Client: The target is the antitoxin Xre/MbcA/ParS-like toxin-binding domain-containing protein from Marinobacter psychrophilus.

Target sequence: MKQPDKTLGELQADLVAASQQLFEGDLGAADAWLNRPLRAIGYERPVDCMESAESVRKMLDVIGRLEHGVFN

Starting antibody Fv, with heavy (HC) and light (LC) chains each numbered sequentially: VH: QVQLQQSGAELARPGASVKLSCKASGYTFTDYDLSWVKQRTGQGLEWIGENDILAGLTYHNEKFRGKATLTADKSSSTAYVQLSSLTSEDSAVYFCARSGPEIALAYWGQGTLVTVSA VL: DVLMTQTPLSLPVSLGDQASISCRSSQSLLDSKGNNYLEWYLQKPGQSPKLLIYKASNRASGVPDRFSGSGSGTDFTLKISRVEAEDLGVYYCFQGPAMPATFGGGTKLEIK

Structure prediction before any mutation:
């Protein structure tokens, strides 16, 4: 028997936590990223991916592949 | 009028590092993502990764994690790839390419040749 | 990783011929909105690659209408209705949304 699947609410909470960690509290950068179409998710906006477990899992996978690389 | 001007050819020894640059002009630097692409002589194209400039993030091909480090400087409108621990396998032309609307690699720089030899 | 397989590897033609290049992906590139995020690039000798086709069938700005892209899911085709000398080079298909982004191995269009 597979491990119990997380609920959509649990996945959404995971995504929020991962996003906050990714941007280290920079709300402007987080907002910009959440509202732009991303190639890595088929040109969907991250904010629009919160409505299904499948799309939230895809977003969590994308975040797991990211790192900081842009300096001012 | 979009231009991606890449830095000049590099000749390096095994074990060294090089940092290649891609200076963007003709558009607002933070509006589009920049990818890096590798091409060994007489061979095909490999996607190295992509900078999401506005968000300050990098998407990596795991094959190049640890080999290629992608950065960008918003103030100079310049993206960089640093290649570390060079071997002959790293000898290639390296391109930068800018995204477009629903297009991954809409505009390309001229390429930078890296030659690694003893 | 999504494997992009192009055939043929080399395509010798006479000028004026029709050319057809195949790209097959190991996963469907069709999303839930009906978009196929498949791109075609041409690299002429000594030059950077240039975009020809995006979203499987849309010609990029300035690309002649003798180029057409078609296909869906896992099977895609680039056709050139009458090959001209400026069309010679290596053609690559590409997918971006399935990380990592990947290119096909290339198809060299060359004169017989």
């Amino acid at each position: 028997m597979k491990q119990p699947d997380k609920t959509l609410g649990e996945l959404q909470a995971d995504l929020v936590a991962a996003s906050q960690q990714l941007f280290e509290g920079d709300l402007g950068a987080a907002d910009a990223w959440l509202n732009r179409p991303l190639r890595a998710i088929g040109y969907e906006r991250p904010v629009d991916c919160m409505e299904s477990a499948e799309s939230v899992r895809k977003m969590l996978d994308v975040i797991g592949r990211l790192e900081h690389g842009v300096f001012n | 009028q979009v231009q991606l001007q890449q830095s000049g050819a590099e000749l390096a020894r095994p074990g060294a590092s090089v940092k290649l640059s891609c200076k963007a002009s003709g558009y607002t630097f933070t509006d589009y993502d920049l990818s890096w692409v590798k091409q060994r002589t007489g061979q095909g194209l490999e996607w190295i990764g992509e900078n999401d400039i506005l968000a300050g993030l990098t998407y990596h091909n795991e094959k190049f994690r640890g080999k290629a480090t992608l950065t960008a400087d918003k103030s100079s409108s310049t993206a960089y790839v640093q290649l570390s621990s060079l071997t002959s396998e790293d000898s290639a032309v390296y391109f930068c390419a800018r995204s477009g609307p629903e297009i991954a690699l809409a505009y390309w720089g001229q390429g930078t040749l890296v030659t690694v030899s003893a | 990783d999504v494997l992009m397989t192009q055939t043929p590897l080399s395509l010798p033609v006479s000028l004026g011929d029709q050319a057809s290049i195949s790209c097959r992906s190991s996963q469907s590139l069709l999303d839930s909105k009906g978009n196929n995020y498949l791109e075609w690039y041409l690299q002429k000798p000594g030059q950077s690659p240039k975009l020809l086709i995006y979203k499987a069938s849309n010609r990029a700005s300035g690309v002649p209408d003798r180029f057409s892209g078609s296909g869906s899911g896992t099977d895609f085709t680039l056709k050139i209705s009458r090959v001209e000398a400026e069309d010679l080079g290596v053609y690559y298909c590409f997918q971006g949304p399935a990380m990592p982004a990947t290119f096909g191995g290339g198809t060299k269009l060359e004169i017989k």

Consultant: Every structure and outcome here reflects a computed view of the interface rather than a measurement.

Client: What does HC T30K do?

Consultant: HC T30, in CDR-H1, only grazes target R36. The replacement is predicted to diminish binding, so the starting design remains the incumbent. The mutant cannot be placed reliably, though repulsion between lysine and that arginine is plausible.

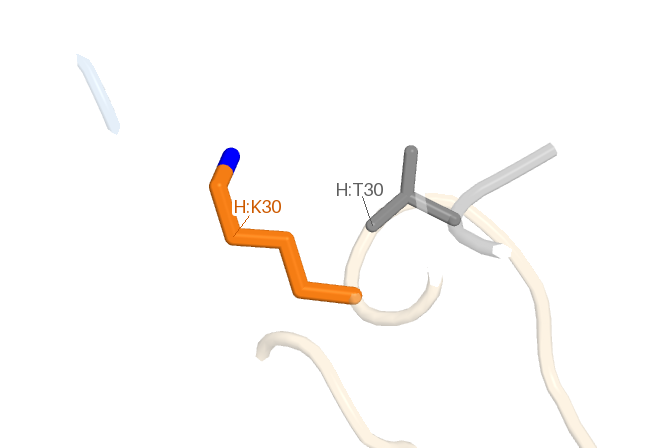
HC T30K, with no target residue near enough to draw; close-ups show old side chains in gray, new ones in orange and target residues in blue. These views use one predicted model apiece and draw its polar contacts as dashes; the text follows the consensus of the predictions, so the two can differ.

Client: And HC G56Y?

Consultant: HC G56, in CDR-H2, shares a backbone hydrogen bond with target G69. This mutant is expected to be a weaker binder and is dropped. Its binding geometry is uncertain; the loop may need glycine's small size or flexibility.

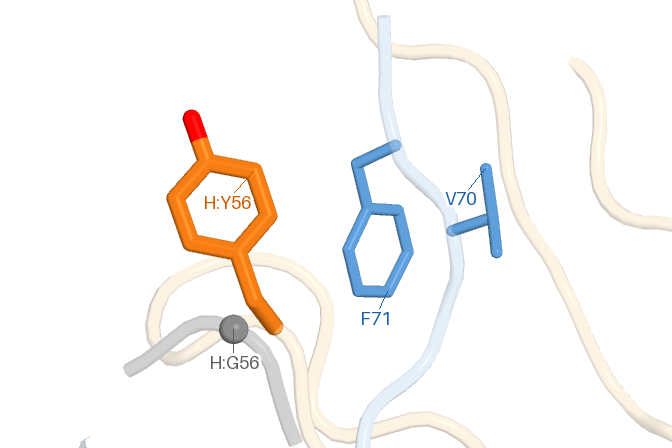
HC G56Y beside target V70 and F71.

Client: What about HC D31T?

Consultant: HC D31, in CDR-H1, lightly brushes target R36. The predicted effect is negative, and the incumbent stays. Threonine makes a backbone hydrogen bond to that arginine, while target F23 trades contact with HC L57 for HC L54. Losing a negative charge near arginine may outweigh the new bond.

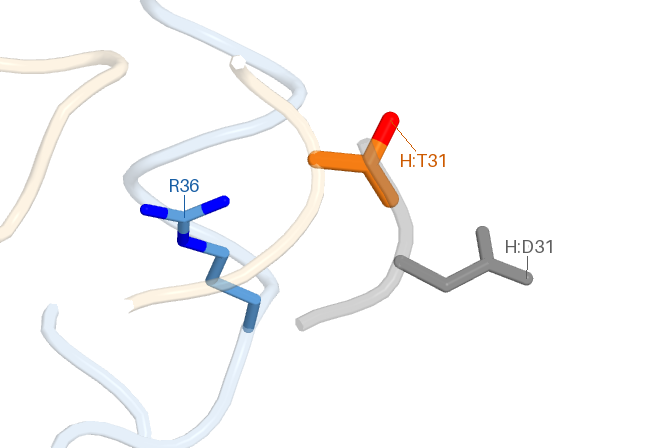
HC D31T beside target R36.

Client: How does HC D52L + HC I53V + HC L54F + LC Y37H fare?

Consultant: In CDR-H2, HC D52 forms a salt bridge with target R36, HC I53 grazes target V70, and HC L54 rests against target A32 and R36. LC Y37, in CDR-L1, lies against target G42 and Y43. The combination is predicted to boost binding and becomes the incumbent.

HC L52 gives up the salt bridge and meets target L66, while HC V53 has no lasting contact. HC F54 and LC H37 keep their predecessors' partners, and HC A104 gains a backbone hydrogen bond to target Y43. Leucine may suit this greasy patch better than a charge, but the replacements share the credit.

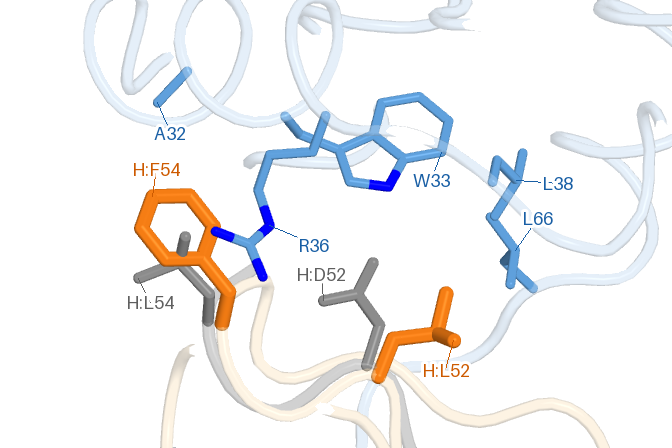
HC D52L + HC L54F among target A32, W33, R36, L38 and L66.

Client: What happens with HC D31L + HC L52N + HC E102D + HC A104G?

Consultant: HC D31 now has a backbone hydrogen bond to target R36, and HC L52 contacts target L66. In CDR-H3, HC E102 leans on target Y43, to which HC A104 makes its backbone bond. The predicted effect is strongly negative, so none is kept. No dependable arrangement emerges, although polar asparagine may suit the target leucine poorly.

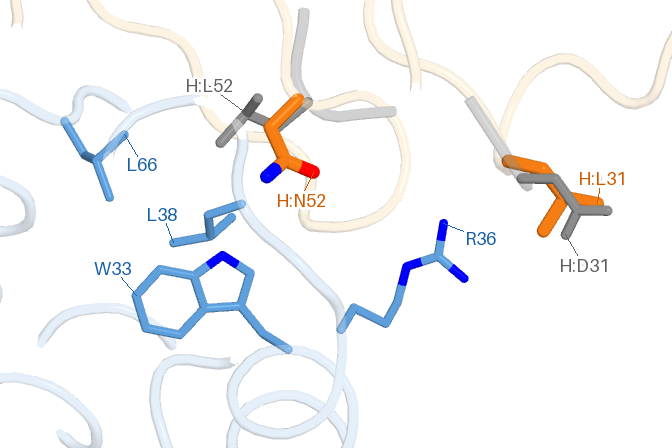
HC L52N + HC D31L with target W33, R36, L38 and L66.

Client: And HC T30I + HC T58I + LC E39Y + LC G96V?

Consultant: Backbone hydrogen bonds link HC T30 to target R36, HC T58 to target E67, and LC G96 to target R39. LC E39 skims target Y43. This mutant is expected to be a much weaker binder and is set aside. HC I30 loses its bond, whereas HC I58 and LC V96 keep theirs and press against target G69 and R39, respectively. Contact between LC H37 and target Y43 disappears, so the added bulk may shift the interface.

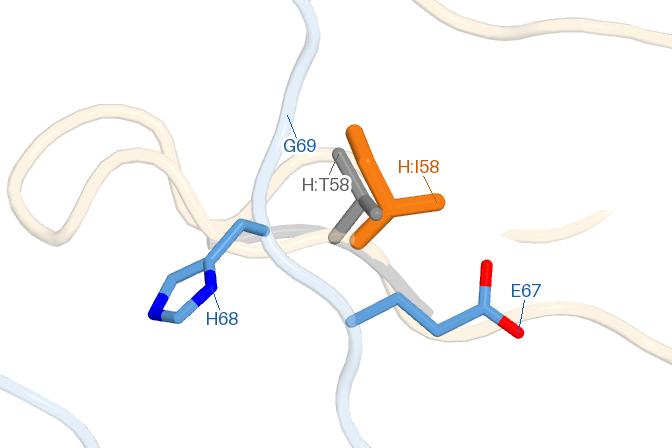
HC T58I beside target E67, H68 and G69.

Client: What does HC I103T change?

Consultant: HC I103, in CDR-H3, has only marginal contact with target Y43. Threonine is predicted to diminish binding, so isoleucine stays. A backbone hydrogen bond to that tyrosine appears, but HC E102 and LC H37 stop resting against it. Packing around the ring may be worth more than the bond.

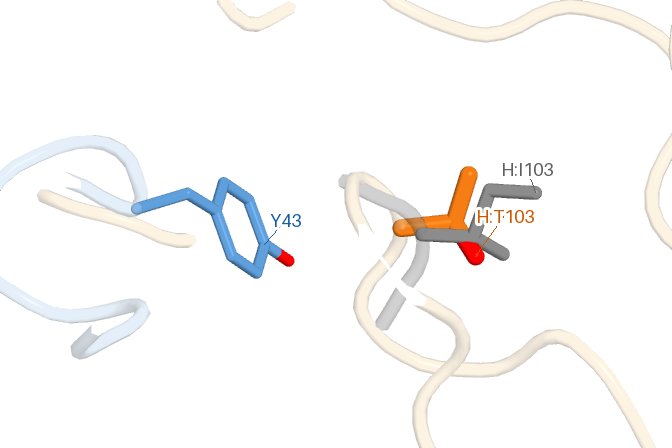
HC I103T beside target Y43.

Client: How about HC G56D + HC L57E + LC E39D + LC P97E?

Consultant: HC G56 bonds to the backbone of target G69, and HC L57 nestles among target L22, F23, L66 and H68. LC E39 grazes target Y43, and LC P97 brushes target R39 and A40. The predicted effect is strongly negative, leaving the incumbent in place. The structure is too uncertain to interpret, but burying carboxylate in a largely hydrophobic patch would probably be costly.

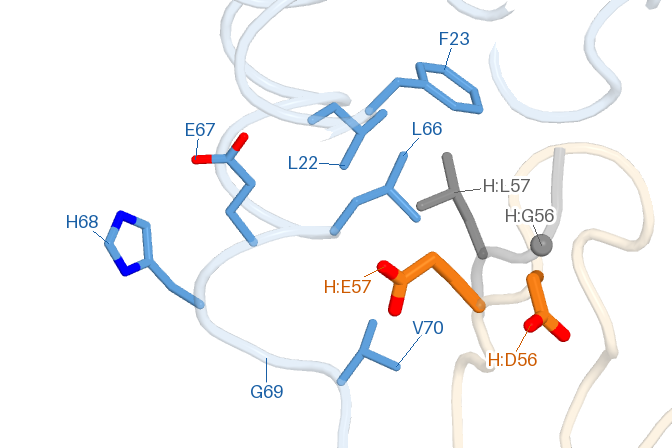
HC L57E + HC G56D with target L22, F23, L66, H68 and G69.

Client: And HC D31E + HC E50Y + HC E102F + LC K33R?

Consultant: HC D31 has its backbone bond to target R36, and HC E102 touches target Y43. Salt bridges join HC E50 to target R39 and LC K33 to target E44. The set is predicted to diminish binding greatly and is discarded. Without a trustworthy placement, removing the acidic partner of target R39 is only a suspected cause.

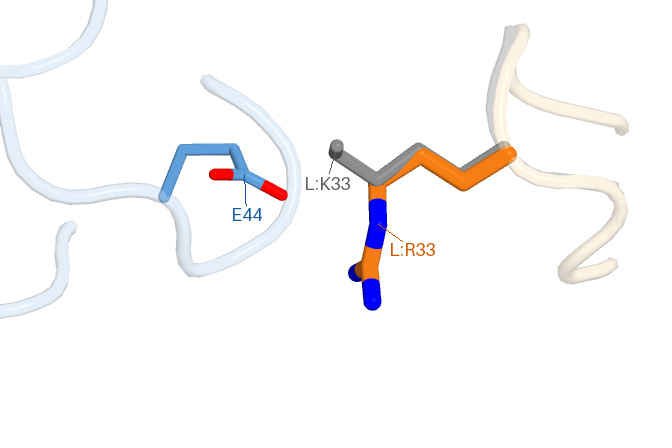
LC K33R near target E44, with the mutant overlaid on the earlier design's pose.

Client: What comes of LC D31N?

Consultant: LC D31, in CDR-L1, has no consistent target contact. The mutant is expected to be a stronger binder and takes over as incumbent. Asparagine hydrogen-bonds to the backbone of target G42, and LC S32 gains a hydrogen bond to target E44. The amide supplies a donor that aspartate lacks, and removing the charge probably eases the approach to that glutamate.

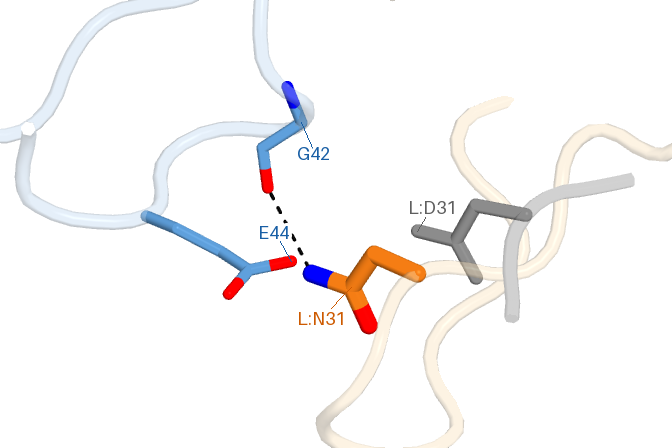
LC D31N with target G42 and E44.

Client: And HC P101D?

Consultant: HC P101, in CDR-H3, makes no sustained contact with the target. The predicted effect is positive, and the replacement is carried forward. Aspartate makes none either, but HC W47 now meets target R39, LC A98 forms a backbone hydrogen bond to it, and HC H60 hydrogen-bonds to target E67. Removing proline may let the loop settle differently; direct contacts offer no explanation.

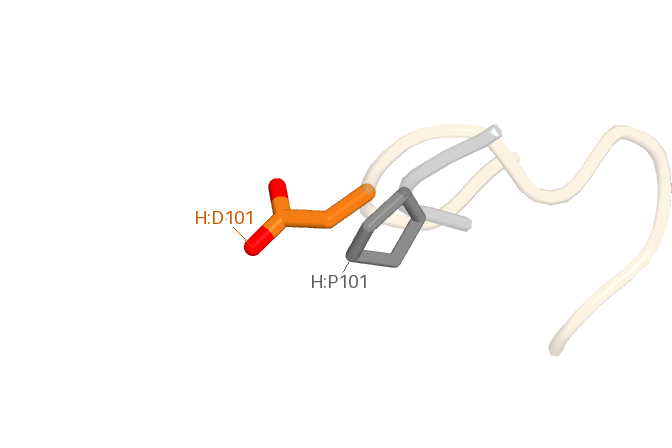
HC P101D, with no target residue close enough to show.

Client: What about HC V53G?

Consultant: HC V53 just reaches target V70. Glycine is predicted to diminish binding, so valine remains. The new residue skims target F71, while HC T71 loses its packing there and HC W47 leaves target R39. Valine may help hold CDR-H2 in shape.

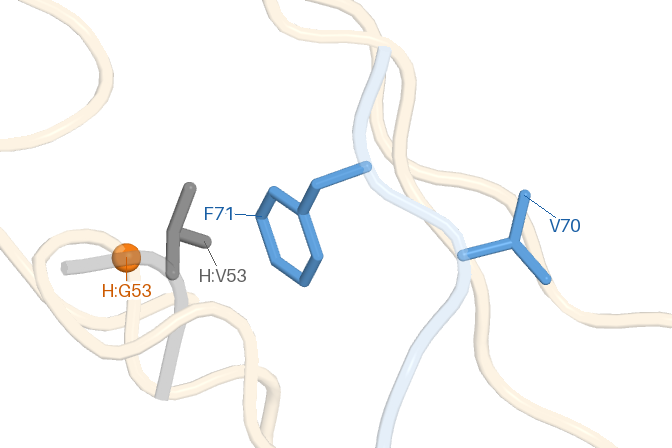
HC V53G near target V70 and F71.

Client: How does HC L57R + HC T58Y + HC E102F + LC S32T compare?

Consultant: HC L57 sits against target L22 and F23, and HC T58 bonds to the backbone of target E67. HC E102 contacts target Y43, and LC S32 hydrogen-bonds to target E44. A much weaker binder is expected, and the incumbent holds.

HC R57 hydrogen-bonds to target L22 and H68, HC Y58 spreads over target E67 to G69, and HC F102 still meets target Y43. However, LC T32 loses the bonds to target E44, and framework HC A72 loses backbone pairing with target G69 and F71. Those losses may outweigh the gains.

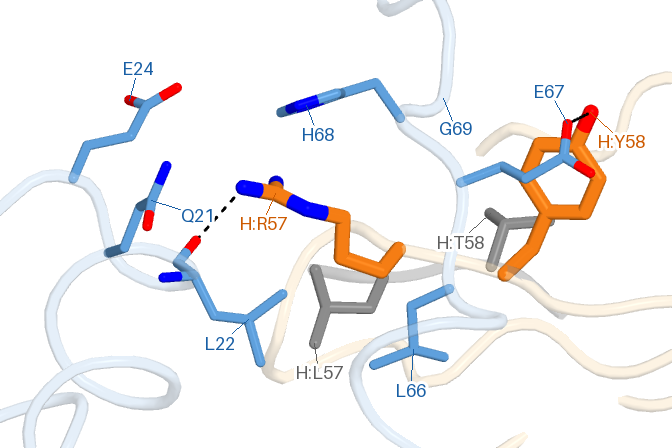
HC L57R + HC T58Y with target L22, L66, E67, H68 and G69.

Client: What does HC E102L do?

Consultant: HC E102 rests against target Y43. The predicted effect is about neutral, so the incumbent is unchanged. Leucine makes the same contact, suggesting that it depends more on side-chain carbons than on charge.

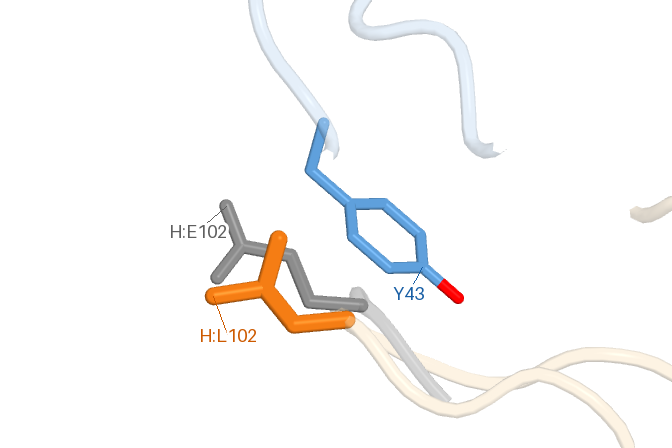
HC E102L beside target Y43.

Client: And HC Y32K + HC F54P + HC L57S + LC M99F?

Consultant: HC Y32 grazes target R36, HC F54 covers target A32 and R36, and HC L57 meets target L22 and F23. LC M99, in CDR-L3, fits against target A40, V62 and R65. Together they are predicted to diminish binding sharply when replaced, so the set is dropped. HC K32 has no stable contact, HC P54 only brushes target F23, HC S57 moves to target L66, and LC F99 keeps only target R65. Lost hydrophobic packing is a likely contributor.

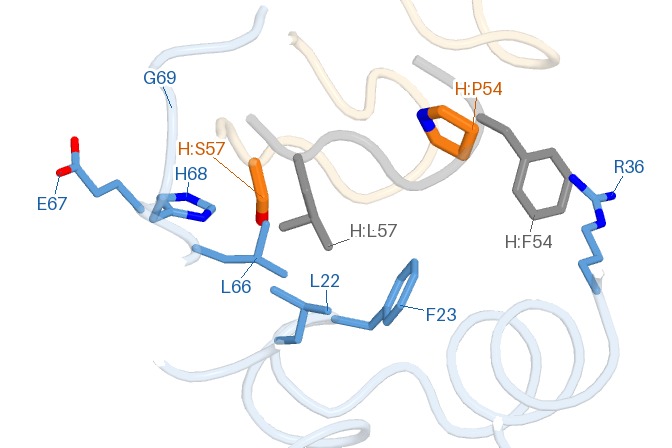
HC L57S + HC F54P with target L22, F23, R36 and L66.

Client: What happens with HC L52D?

Consultant: HC L52 lies against target L66. The predicted effect of restoring aspartate is strongly negative, so leucine stays. Aspartate merely grazes target W33 and does not recover its salt bridge with target R36. This isolates the position and suggests that leucine's nonpolar contact contributed to the earlier combined gain.

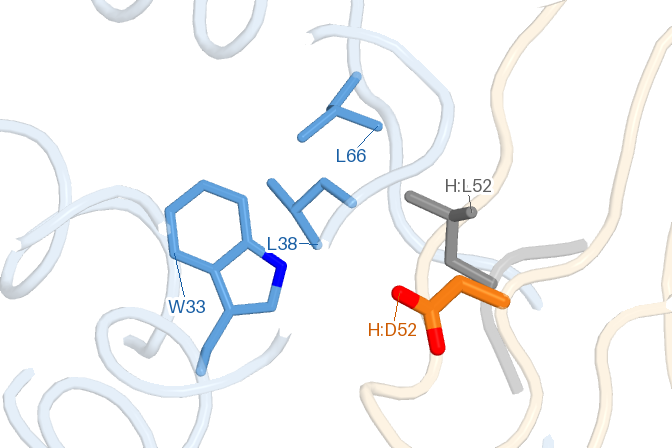
HC L52D among target W33, L38 and L66.

Client: How about HC D31N + HC N51F + HC L57F + HC T58I?

Consultant: HC D31 and HC T58 make backbone bonds to target R36 and E67, respectively. HC N51 skims target G69 and V70, and HC L57 contacts target L22 and F23. The mutant is expected to be a far weaker binder and is not adopted. HC F51 meets target G69 and F71, HC F57 adds target W33, L66 and H68, and HC I58 adds target G69. Yet HC N31 disengages and HC L52 leaves target L66, so the bulk may displace more useful contacts.

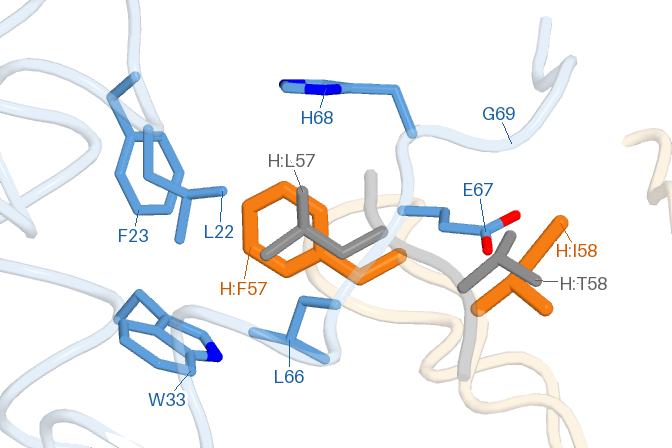
HC L57F + HC T58I with target L22, F23, W33 and L66 to G69.

Client: And HC T58I alone?

Consultant: HC T58 pairs its backbone with that of target E67. The replacement is predicted to diminish binding greatly, so threonine stays. Isoleucine keeps the bond and touches target G69, but HC W47, L52 and A72 lose their packing against target R39, L66 and V70, respectively. A larger side chain may shift the binder's seating, which could also have burdened the combinations containing it.

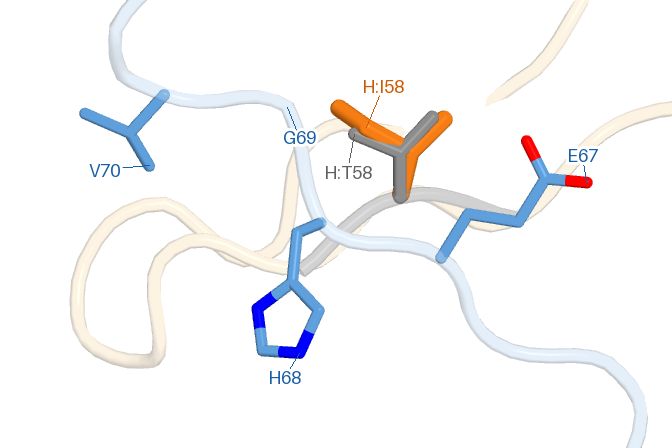
HC T58I beside target E67, H68, G69 and V70.

Client: Which design is best overall?

Consultant: The one carrying HC D52L + HC I53V + HC L54F + HC P101D + LC D31N + LC Y37H. It is expected to be a much stronger binder than the start, and its interface is modelled with confidence.

Final sequence: VH: QVQLQQSGAELARPGASVKLSCKASGYTFTDYDLSWVKQRTGQGLEWIGENLVFAGLTYHNEKFRGKATLTADKSSSTAYVQLSSLTSEDSAVYFCARSGDEIALAYWGQGTLVTVSA VL: DVLMTQTPLSLPVSLGDQASISCRSSQSLLNSKGNNHLEWYLQKPGQSPKLLIYKASNRASGVPDRFSGSGSGTDFTLKISRVEAEDLGVYYCFQGPAMPATFGGGTKLEIK

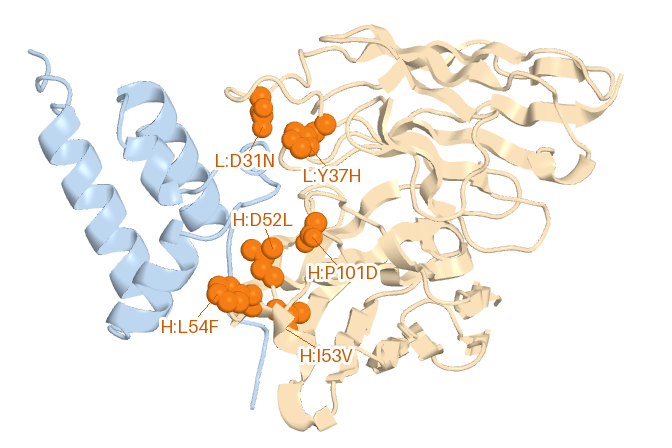
The whole final complex, with the target pale blue, the binder pale orange and side chains that differ from the start as orange spheres.

Client: What does this target want from a binder?

Consultant: The predictions favor a hydrophobic CDR-H2, with leucine at HC 52 against target L66 and leucine at HC 57 against target L22 and F23, although HC 57 changes only in combinations. HC F54 and A55 extend that surface over target A32, W33 and R36. They also favor glycine at HC 56, threonine at HC 58 pairing with target E67, and backbone bonds from framework HC A72 and K74 to the target's tail.

Elsewhere, the preferred design pairs acidic HC E50 with target R39 and offers neutral hydrogen-bonding groups, LC N31 and S32, to target G42 and E44. Target Y43 is flanked by LC H37 and HC 102, where glutamate and leucine do about equally well. Aspartate at HC 101 and valine over glycine at HC 53 seem to help indirectly.

The predictions argue against aspartate at HC 52, added bulk at HC 56 or 58, lysine at HC 30, and threonine at HC 31 or 103. Extra contacts alone are a poor guide, since several mutants gain them and are still expected to bind more weakly.